# Mutational analysis of a minibinder against a YncE family protein

The starting design was an 89-residue minibinder that laid two helices across strands and adjoining loops of a YncE family protein from Bacillus toyonensis. All structures and binding outcomes described here were computed, and none was measured.

Target sequence: MDLNIGNIVAEHPTSSDYPNIIQISLLDEFAYVTGEFPGSGTALIVIELSTFHEVGTIFTGAYYNSFLSLSPNQPVALLGDKATNEINIINTVQQLSTGTISVISPIDAAFTPDGKYLYIAQPEQNTVTILNSFDYTVNTVVTVGASPKSVAI

Starting design: SKKLTKPVTITLTAADPDKIKDVKKAEELMDDFKKDQRKNLENMIKNGVSVDEIQANVDRLAPKFIPRLKRDLGGAITVTSLPVEFEVQ

This is the structural model for those sequences.
Amino acid sequence: MDLNIGNIVAEHPTSSDYPNIIQISLLDEFAYVTGEFPGSGTALIVIELSTFHEVGTIFTGAYYNSFLSLSPNQPVALLGDKATNEINIINTVQQLSTGTISVISPIDAAFTPDGKYLYIAQPEQNTVTILNSFDYTVNTVVTVGASPKSVAI
Amino acid sequence: SKKLTKPVTITLTAADPDKIKDVKKAEELMDDFKKDQRKNLENMIKNGVSVDEIQANVDRLAPKFIPRLKRDLGGAITVTSLPVEFEVQ
Repeated sequence: MDLNIGNIVAEHPTSSDYPNIIQISLLDEFAYVTGEFPGSGTALIVIELSTFHEVGTIFTGAYYNSFLSLSPNQPVALLGDKATNEINIINTVQQLSTGTISVISPIDAAFTPDGKYLYIAQPEQNTVTILNSFDYTVNTVVTVGASPKSVAI
Repeated sequence: SKKLTKPVTITLTAADPDKIKDVKKAEELMDDFKKDQRKNLENMIKNGVSVDEIQANVDRLAPKFIPRLKRDLGGAITVTSLPVEFEVQ
């Protein structure tokens, strides 16, 4: 496996079986993998890359996960749940869910490289919503001519 | 050692009592759920999260689990409380 740092890939989940999404932390220390746990919902599984051992599991209450995005400069992972209209906020150092962002049908999101903004694709609204990453307040809502399916920056 | 002042309790109500024909599957699901919640708590303790923050996290997440358990259980089954004890050093 090539463990290059900082590869952020925006992907569309498949329509079946809530596929596992994998992201690699800055500095190639950890892989974060989504996993489904019956009754408990989706958890973020933390794998230490030096050992390939699971070193943590973070339960979020999410059930249908659209995306996983890592902040480029803060210990934050975002786990989108289009079924509940939420983005779950995860502190990756403390390994706990700290709250949610309420957004309608978030199918994908990405941080800007400087970490200042979060772009959220909302195809049912024909919008891309831009949040301030510091406090997740709305900065701008952009109406687009077609349903956005992914965000890559 | 420090105990939580209250057990964590997940209360399920019957959506359709006539569907309780899969009691064994429901018990297995609840056992798995309890194991997952213990793992979640142990992880937070290991990472130095305070008792108050753990309780706040549990309180915020508990309402999210109920609809999923209800769906996966095929009908409500009485769920015993999930009392958790852990050491705080």

At one end of the interface, binder residues L29, F33, D36, F65, L69 and D72 surrounded the target's F37–S40 segment. In the middle, binder N40 and L61 rested on target F59 and T60, while binder K64 formed a salt bridge with target E86. At the other end, binder M44, N47, V49, N57 and R60 lined the target's Q94–G99 stretch.

Each design was made from, and compared with, the best one so far, termed the parent. Residues belong to the binder unless assigned to the target.

## 1. Positions 36 and 49

D36->M/V49->F was predicted to be strongly deleterious. In the parent, D36 lay against target F37, S40 and F59 and hydrogen-bonded to that serine, while V49 touched target Q94 and L96. The variant could not be placed reliably on the target. Added bulk or the loss of the hydrogen-bonding group may have been responsible.

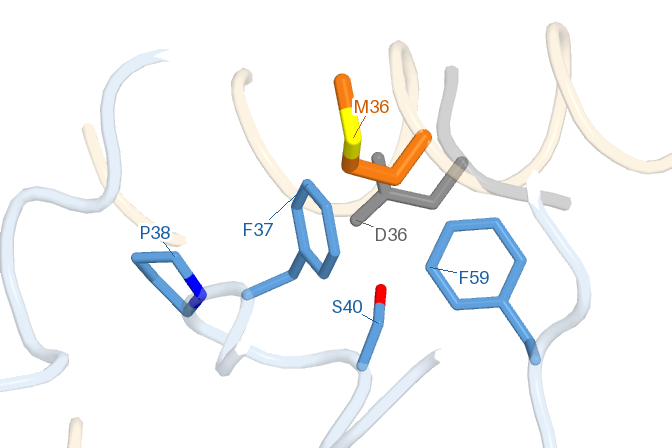
D36->M beside target F37, P38, S40 and F59, with the old side chain gray, the new one orange and target residues blue. In every panel, a dashed line is a polar contact in that particular model; the discussion ignores those that don't recur across predictions.

## 2. Positions 44 and 61

The pair M44->E/L61->Q was predicted to be deleterious. M44 had covered target L96, and L61 had met target T60. No dependable binding geometry emerged, plausibly because polar groups are costly to bury where nonpolar side chains had been.

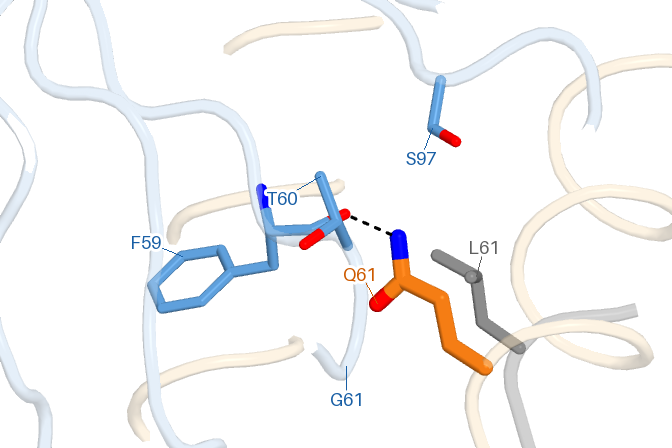
L61->Q with target F59, T60, G61 and S97.

## 3. Positions 39 and 72

K39->L/D72->E was predicted to be beneficial, and both mutations were carried forward. Position 39 gave up a salt bridge to target E54 and a hydrogen bond to target T57, but leucine lay against both T57 and F59 of the target. Position 72 exchanged a hydrogen bond to the target G39 backbone for contact with target P38. Added nonpolar contact may have outweighed the lost polar bonds, although neither mutation was tested alone.

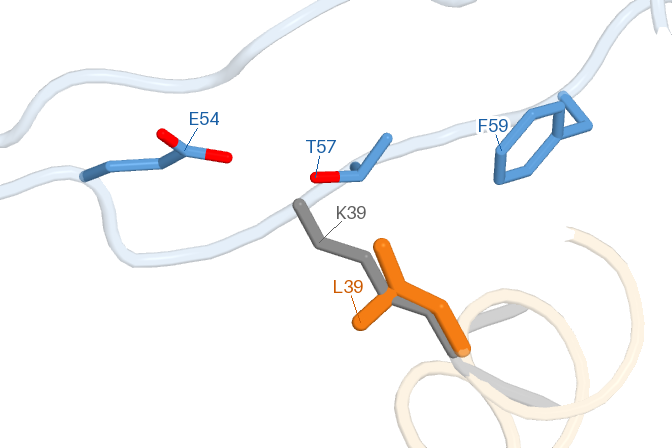
K39->L near target E54, T57 and F59.

## 4. Positions 44 and 61

For M44->W/L61->V, the predicted effect was deleterious. Tryptophan retained the contact with target L96 and added a hydrogen bond to the target Q95 backbone. Valine kept target T60 but fell short of target F59, which leucine reached in this parent. N43 also lost its bond to the target T57 backbone, and these losses may have exceeded the gains.

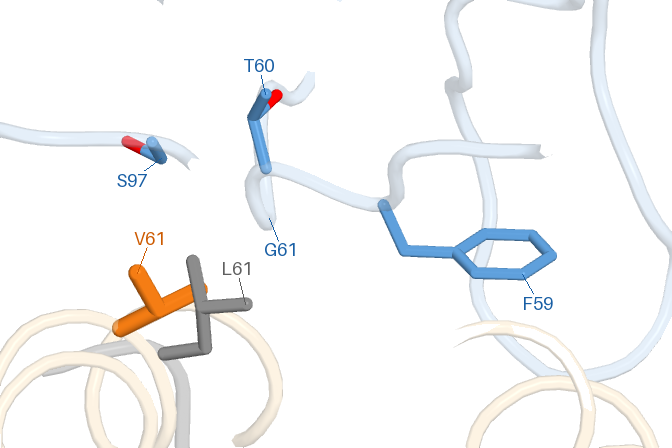
L61->V alongside target F59, T60, G61 and S97.

## 5. Positions 29 and 53

L29->D/E53->Y was predicted to be highly deleterious. L29 had rested on target P38, whereas E53 only grazed target Q94 and L96. The variant had no trustworthy placement. A carboxylate would be a poor partner for a proline ring, but a penalty from the tyrosine could not be excluded.

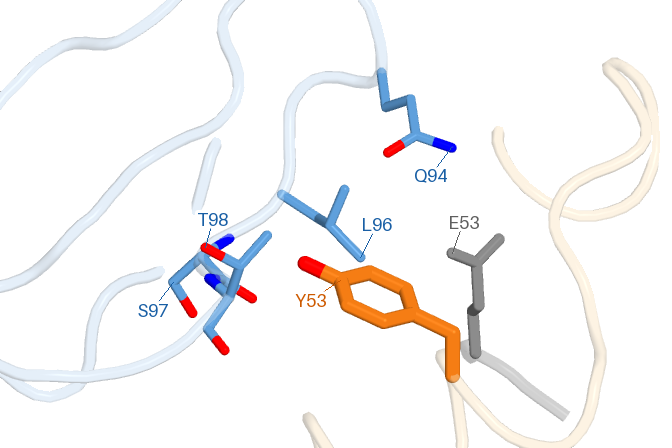
E53->Y superimposed on the parent's pose, with target Q94, L96, S97 and T98.

## 6. Positions 38 and 83

R38->H/P83->N was predicted to be strongly beneficial, and this design became the parent. Neither position 38, in the first helix, nor position 83, in the second strand, touched the target consistently before or after mutation. R68 gained a hydrogen bond to the target Y63 backbone, but the contacts did not explain so large a change. An indirect effect through the binder's own fold was one possibility.

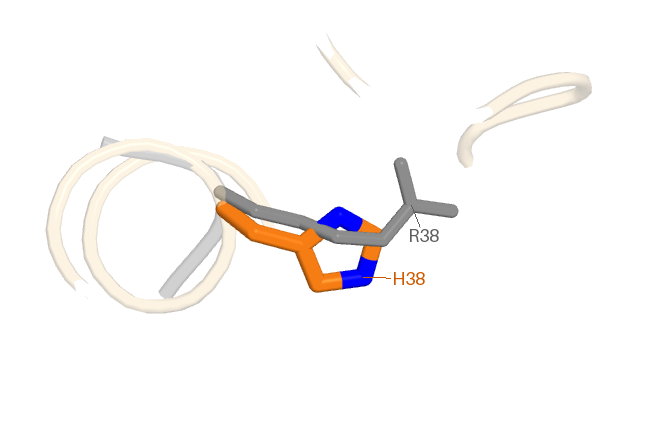
R38->H, with no target residue near enough to be drawn.

## 7. Positions 40 and 64

A strongly deleterious effect was predicted for N40->K/K64->F. N40 had leaned on target F59, and K64 had lain over target G61 while pairing with target E86. The new complex was too uncertain to interpret. Phenylalanine cannot form that salt bridge, and lysine at 40 would bring a charge into the middle of the interface, so either could have contributed.

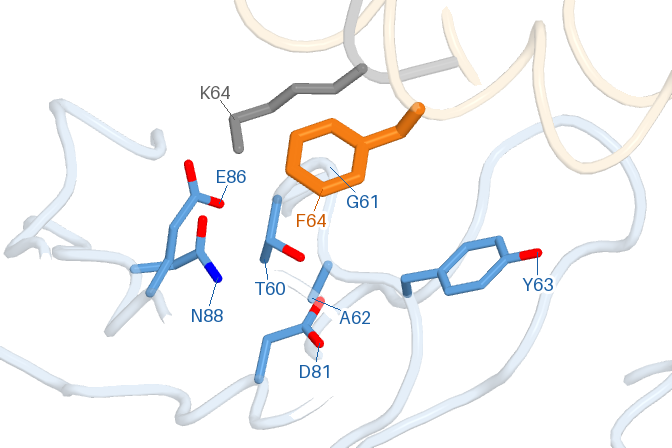
K64->F overlaid on the parent's pose, among target residues including G61, Y63, E86 and N88.

## 8. Positions 36 and 65

D36->N/F65->Y was predicted to be neutral, and the parent was retained. Asparagine preserved the aspartate's contacts with target F37, S40 and F59 and added a hydrogen bond to the target P38 backbone, as its amide can act as a donor. Tyrosine met target S40 just as phenylalanine had. Both mutations appeared to be tolerated, although opposing effects might have cancelled.

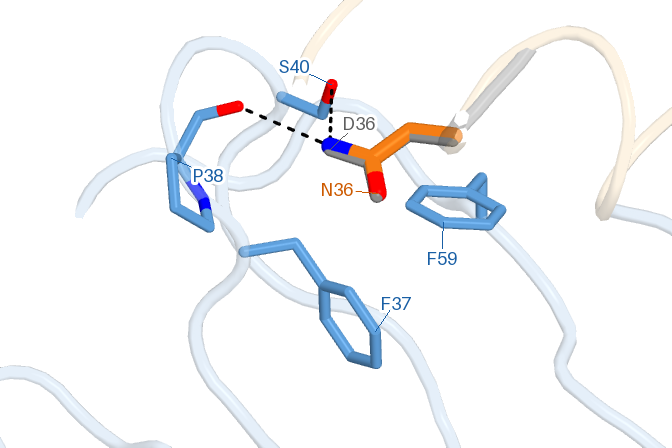
D36->N with target F37, P38, S40 and F59.

## 9. Positions 61 and 64

The combination L61->E/K64->E was predicted to be severely deleterious. The parent's L61 covered target F59 and T60, and its K64 paired with target E86. No reliable arrangement was found for the variant. In the old one, a carboxylate would probably have been partly buried at 61, and another at 64 repelled by target E86.

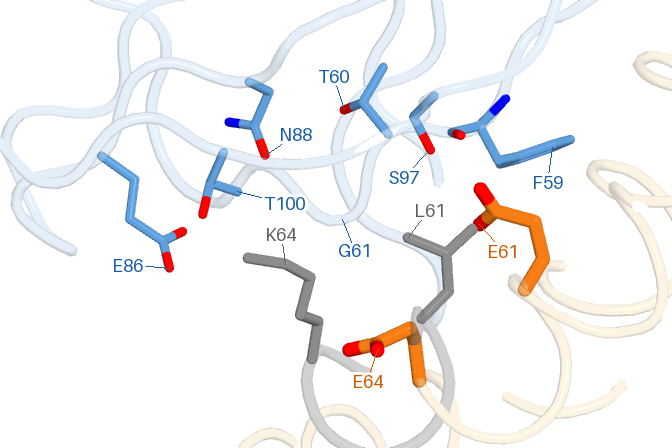
L61->E/K64->E placed on the parent's pose, with target residues including F59, T60, E86 and N88.

## 10. Positions 39 and 61

L39->P/L61->E was also predicted to be strongly deleterious. Both leucines had touched target F59, with L39 extending to target T57 and L61 to target T60. The binding mode became uncertain. Proline may have distorted the first helix, compounding the likely cost of a charge at 61.

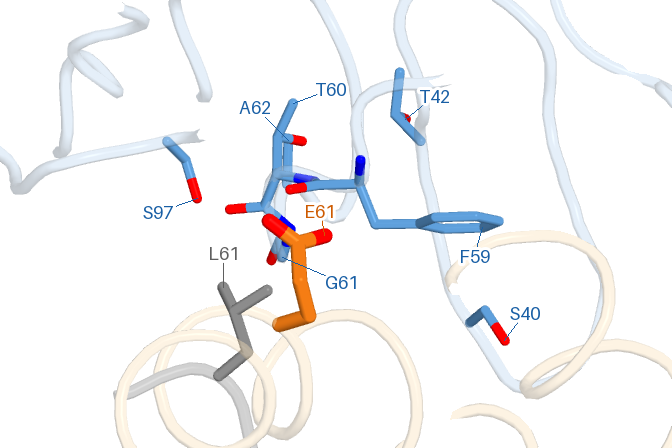
L61->E superimposed on the parent's pose, near target S40, F59, T60 and their neighbours.

## 11. Positions 47 and 60

The prediction for N47->T/R60->L was deleterious. N47 had lain against target Q94 and Q95; threonine kept the latter contact and hydrogen-bonded to the backbone of the former. Leucine still spanned target S97, T98 and G99, but lacked the arginine's hydrogen bonds to the backbone and side chain of that serine. Their loss was a plausible cause, although L29, F33 and L39 also lost contacts.

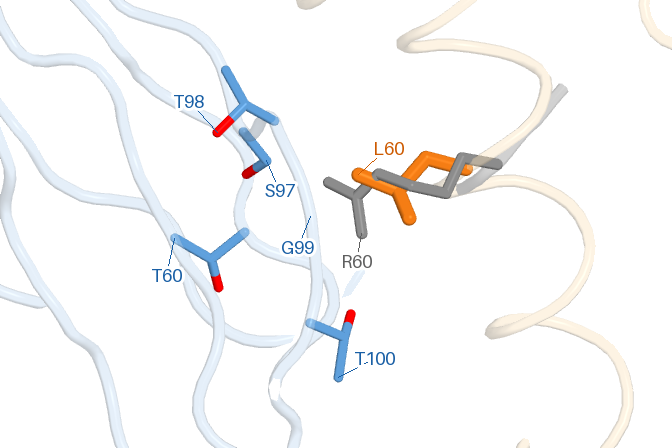
R60->L against target T60, S97, T98, G99 and T100.

## 12. Positions 61 and 64

L61->K/K64->Y was predicted to be highly deleterious. It removed both the leucine over target F59 and T60 and the salt bridge to target E86, and yielded no credible complex. Like glutamate, lysine at 61 accompanied a large decline, suggesting that neither charge suited the site, though a second mutation was always present.

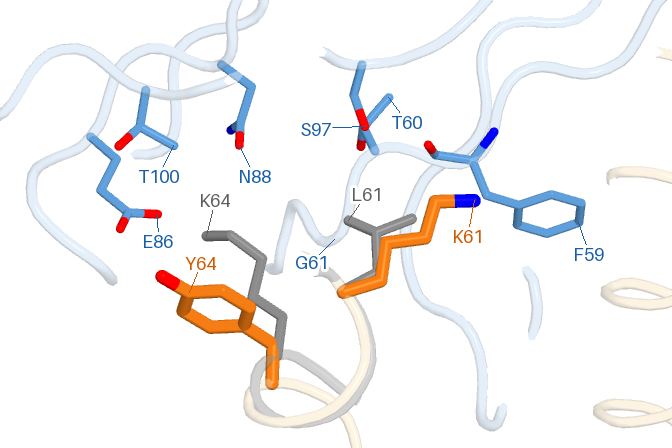
L61->K/K64->Y overlaid on the parent's pose, with target residues including F59, T60, G61 and E86.

## 13. Positions 49 and 53

V49->Q/E53->S had a deleterious predicted effect. In the loop between the helices, V49 had contacted target Q94 and L96. Glutamine stayed on target L96 and hydrogen-bonded to the target Q94 backbone, while position 53 remained peripheral. The new bond may not have repaid the cost of a polar group beside leucine, and several first-helix contacts shifted as well.

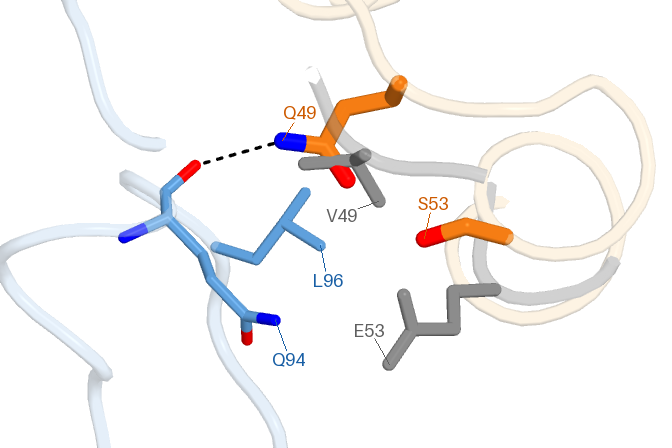
V49->Q/E53->S beside target Q94 and L96.

## 14. Positions 69 and 72

L69->Y/E72->D was predicted to be strongly deleterious. L69 had sat on target G39 and E72 on target P38, but neither replacement maintained contact, and F33 came away from target G39 and S40. Because aspartate at 72 had engaged this loop in the starting design, the bulky tyrosine was the likelier cause, although it was not tested separately.

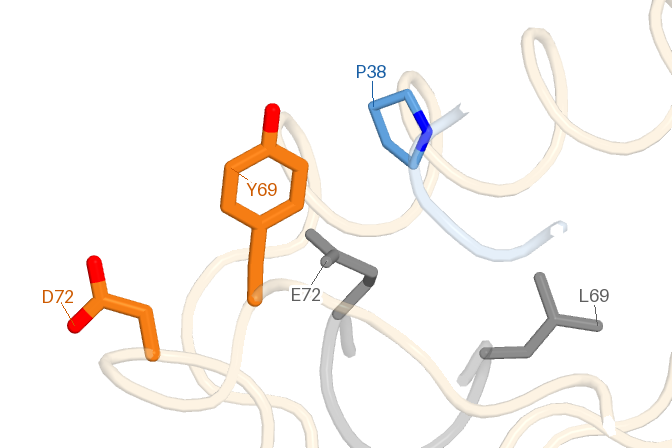
L69->Y/E72->D near target P38, with the parent binder superimposed on the new pose.

## 15. Positions 47 and 60

N47->T/R60->V was predicted to be severely deleterious. T47 behaved as in design 11, but valine touched only target G99, losing the arginine's contacts with target S97 and T98. The two designs differed only at 60, so the further decline was attributable to valine in place of leucine. Its shorter reach, and perhaps its lower helix propensity, could explain the difference.

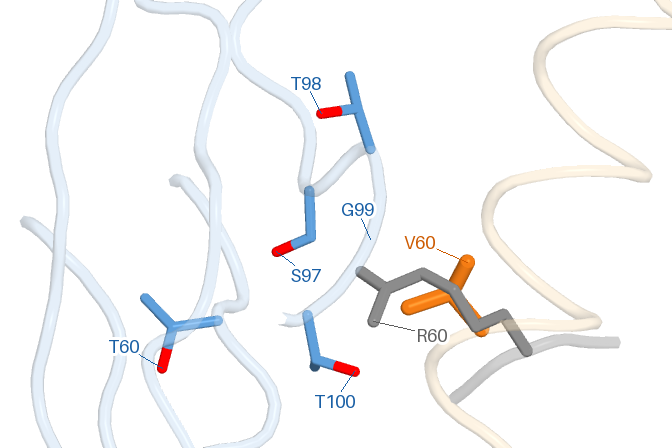
R60->V with target T60, S97, T98, G99 and T100.

## 16. Positions 33 and 40

For F33->I/N40->M, the prediction was strongly deleterious. Isoleucine kept the phenylalanine's contact with target G39 but not with target S40, while methionine lay on target F59 as asparagine had. L69 left target G39, and N43 and R68 lost hydrogen bonds to the target backbone. The altered side-chain shapes may therefore have unsettled both helices.

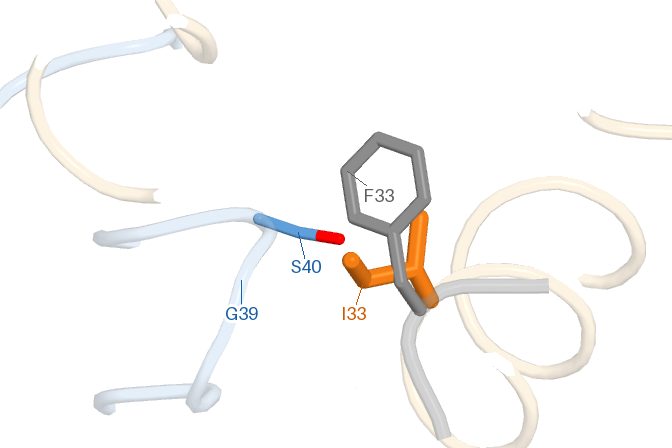
F33->I next to target G39 and S40.

## 17. Positions 43 and 64

N43->A/K64->Y was predicted to be highly deleterious. N43 had rested on target G56 and linked target T57 and Q95 through hydrogen bonds, while K64 had paired with target E86. The variant's position could not be established, consistent with the removal of a polar anchor from each helix.

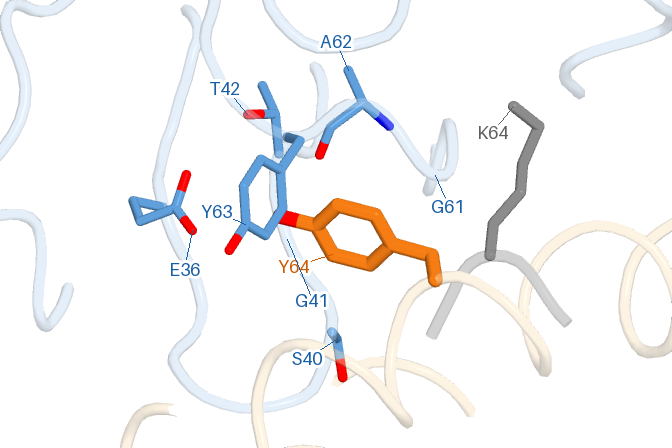
K64->Y placed on the parent's pose, among target residues including S40, G41, G61 and Y63.

## 18. Positions 36 and 68

D36->N/R68->I was predicted to be beneficial, and both mutations were kept. N36 again preserved the aspartate's contacts and added a hydrogen bond to the target P38 backbone. R68 had formed a salt bridge with target E36 and hydrogen bonds to the backbone of target P38 and Y63. Isoleucine gave these up, retained contact with target G39, G41 and Y63, and added target S40 and G61.

Glycines leave the backbone exposed, which may favor a compact nonpolar partner. The neutral result of design 8 pointed towards I68 as the source of the gain, but that design also carried F65->Y, so the comparison was only suggestive.

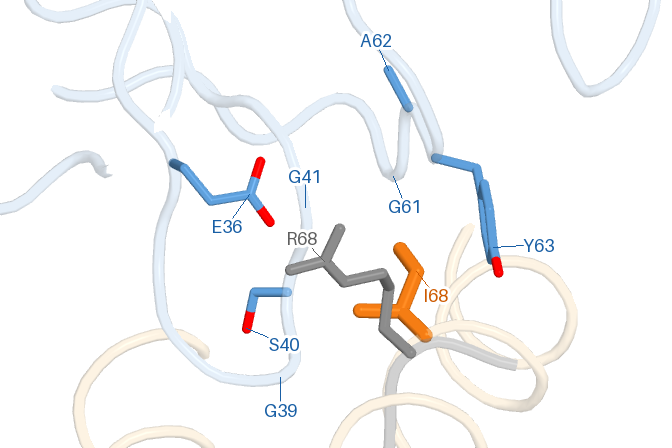
R68->I with target E36, G39, S40, G41, G61, A62 and Y63.

## The final design and the target's preferences

Design 18 was the best overall and was predicted to be far better than the start. It carried D36->N/R38->H/K39->L/R68->I/D72->E/P83->N.

Final design: SKKLTKPVTITLTAADPDKIKDVKKAEELMDDFKKNQHLNLENMIKNGVSVDEIQANVDRLAPKFIPILKRELGGAITVTSLNVEFEVQ

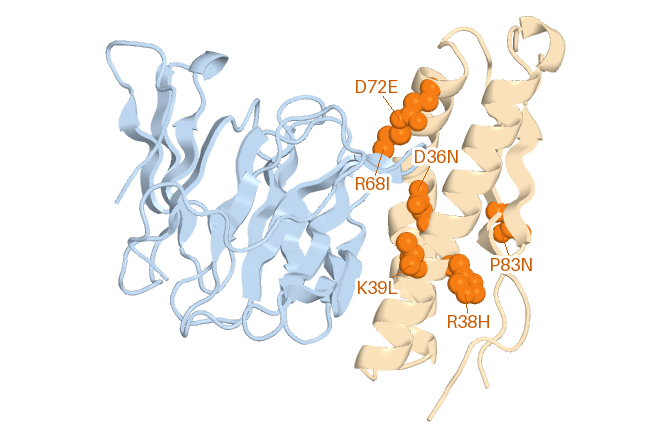
The final complex, with the target pale blue, the binder pale orange and side chains that differ from the start shown as orange spheres.

Because mutations came in pairs, preferences at single positions remained inferences. The predictions favored a nonpolar centre, with leucines at 39 and 61 against target F59 and isoleucine at 68 over the glycine-rich surface beside target Y63. Around target F37–S40, they favored hydrophobic L29, F33 and L69, a small hydrogen-bonding residue at 36, an aromatic ring at 65 and glutamate at 72. Near target Q94–L96, they favored keeping M44, N47 and V49, and away from the interface, H38 together with N83.

The favored polar residues were N40 beside target F59, N43 between target T57 and Q95, a long hydrogen-bond donor at 60 for target S97, and lysine at 64 opposite target E86. The predictions disfavored designs that replaced these, put a polar, charged or shorter residue at 61, introduced proline at 39, or added bulk at 36 and 49 or at 69.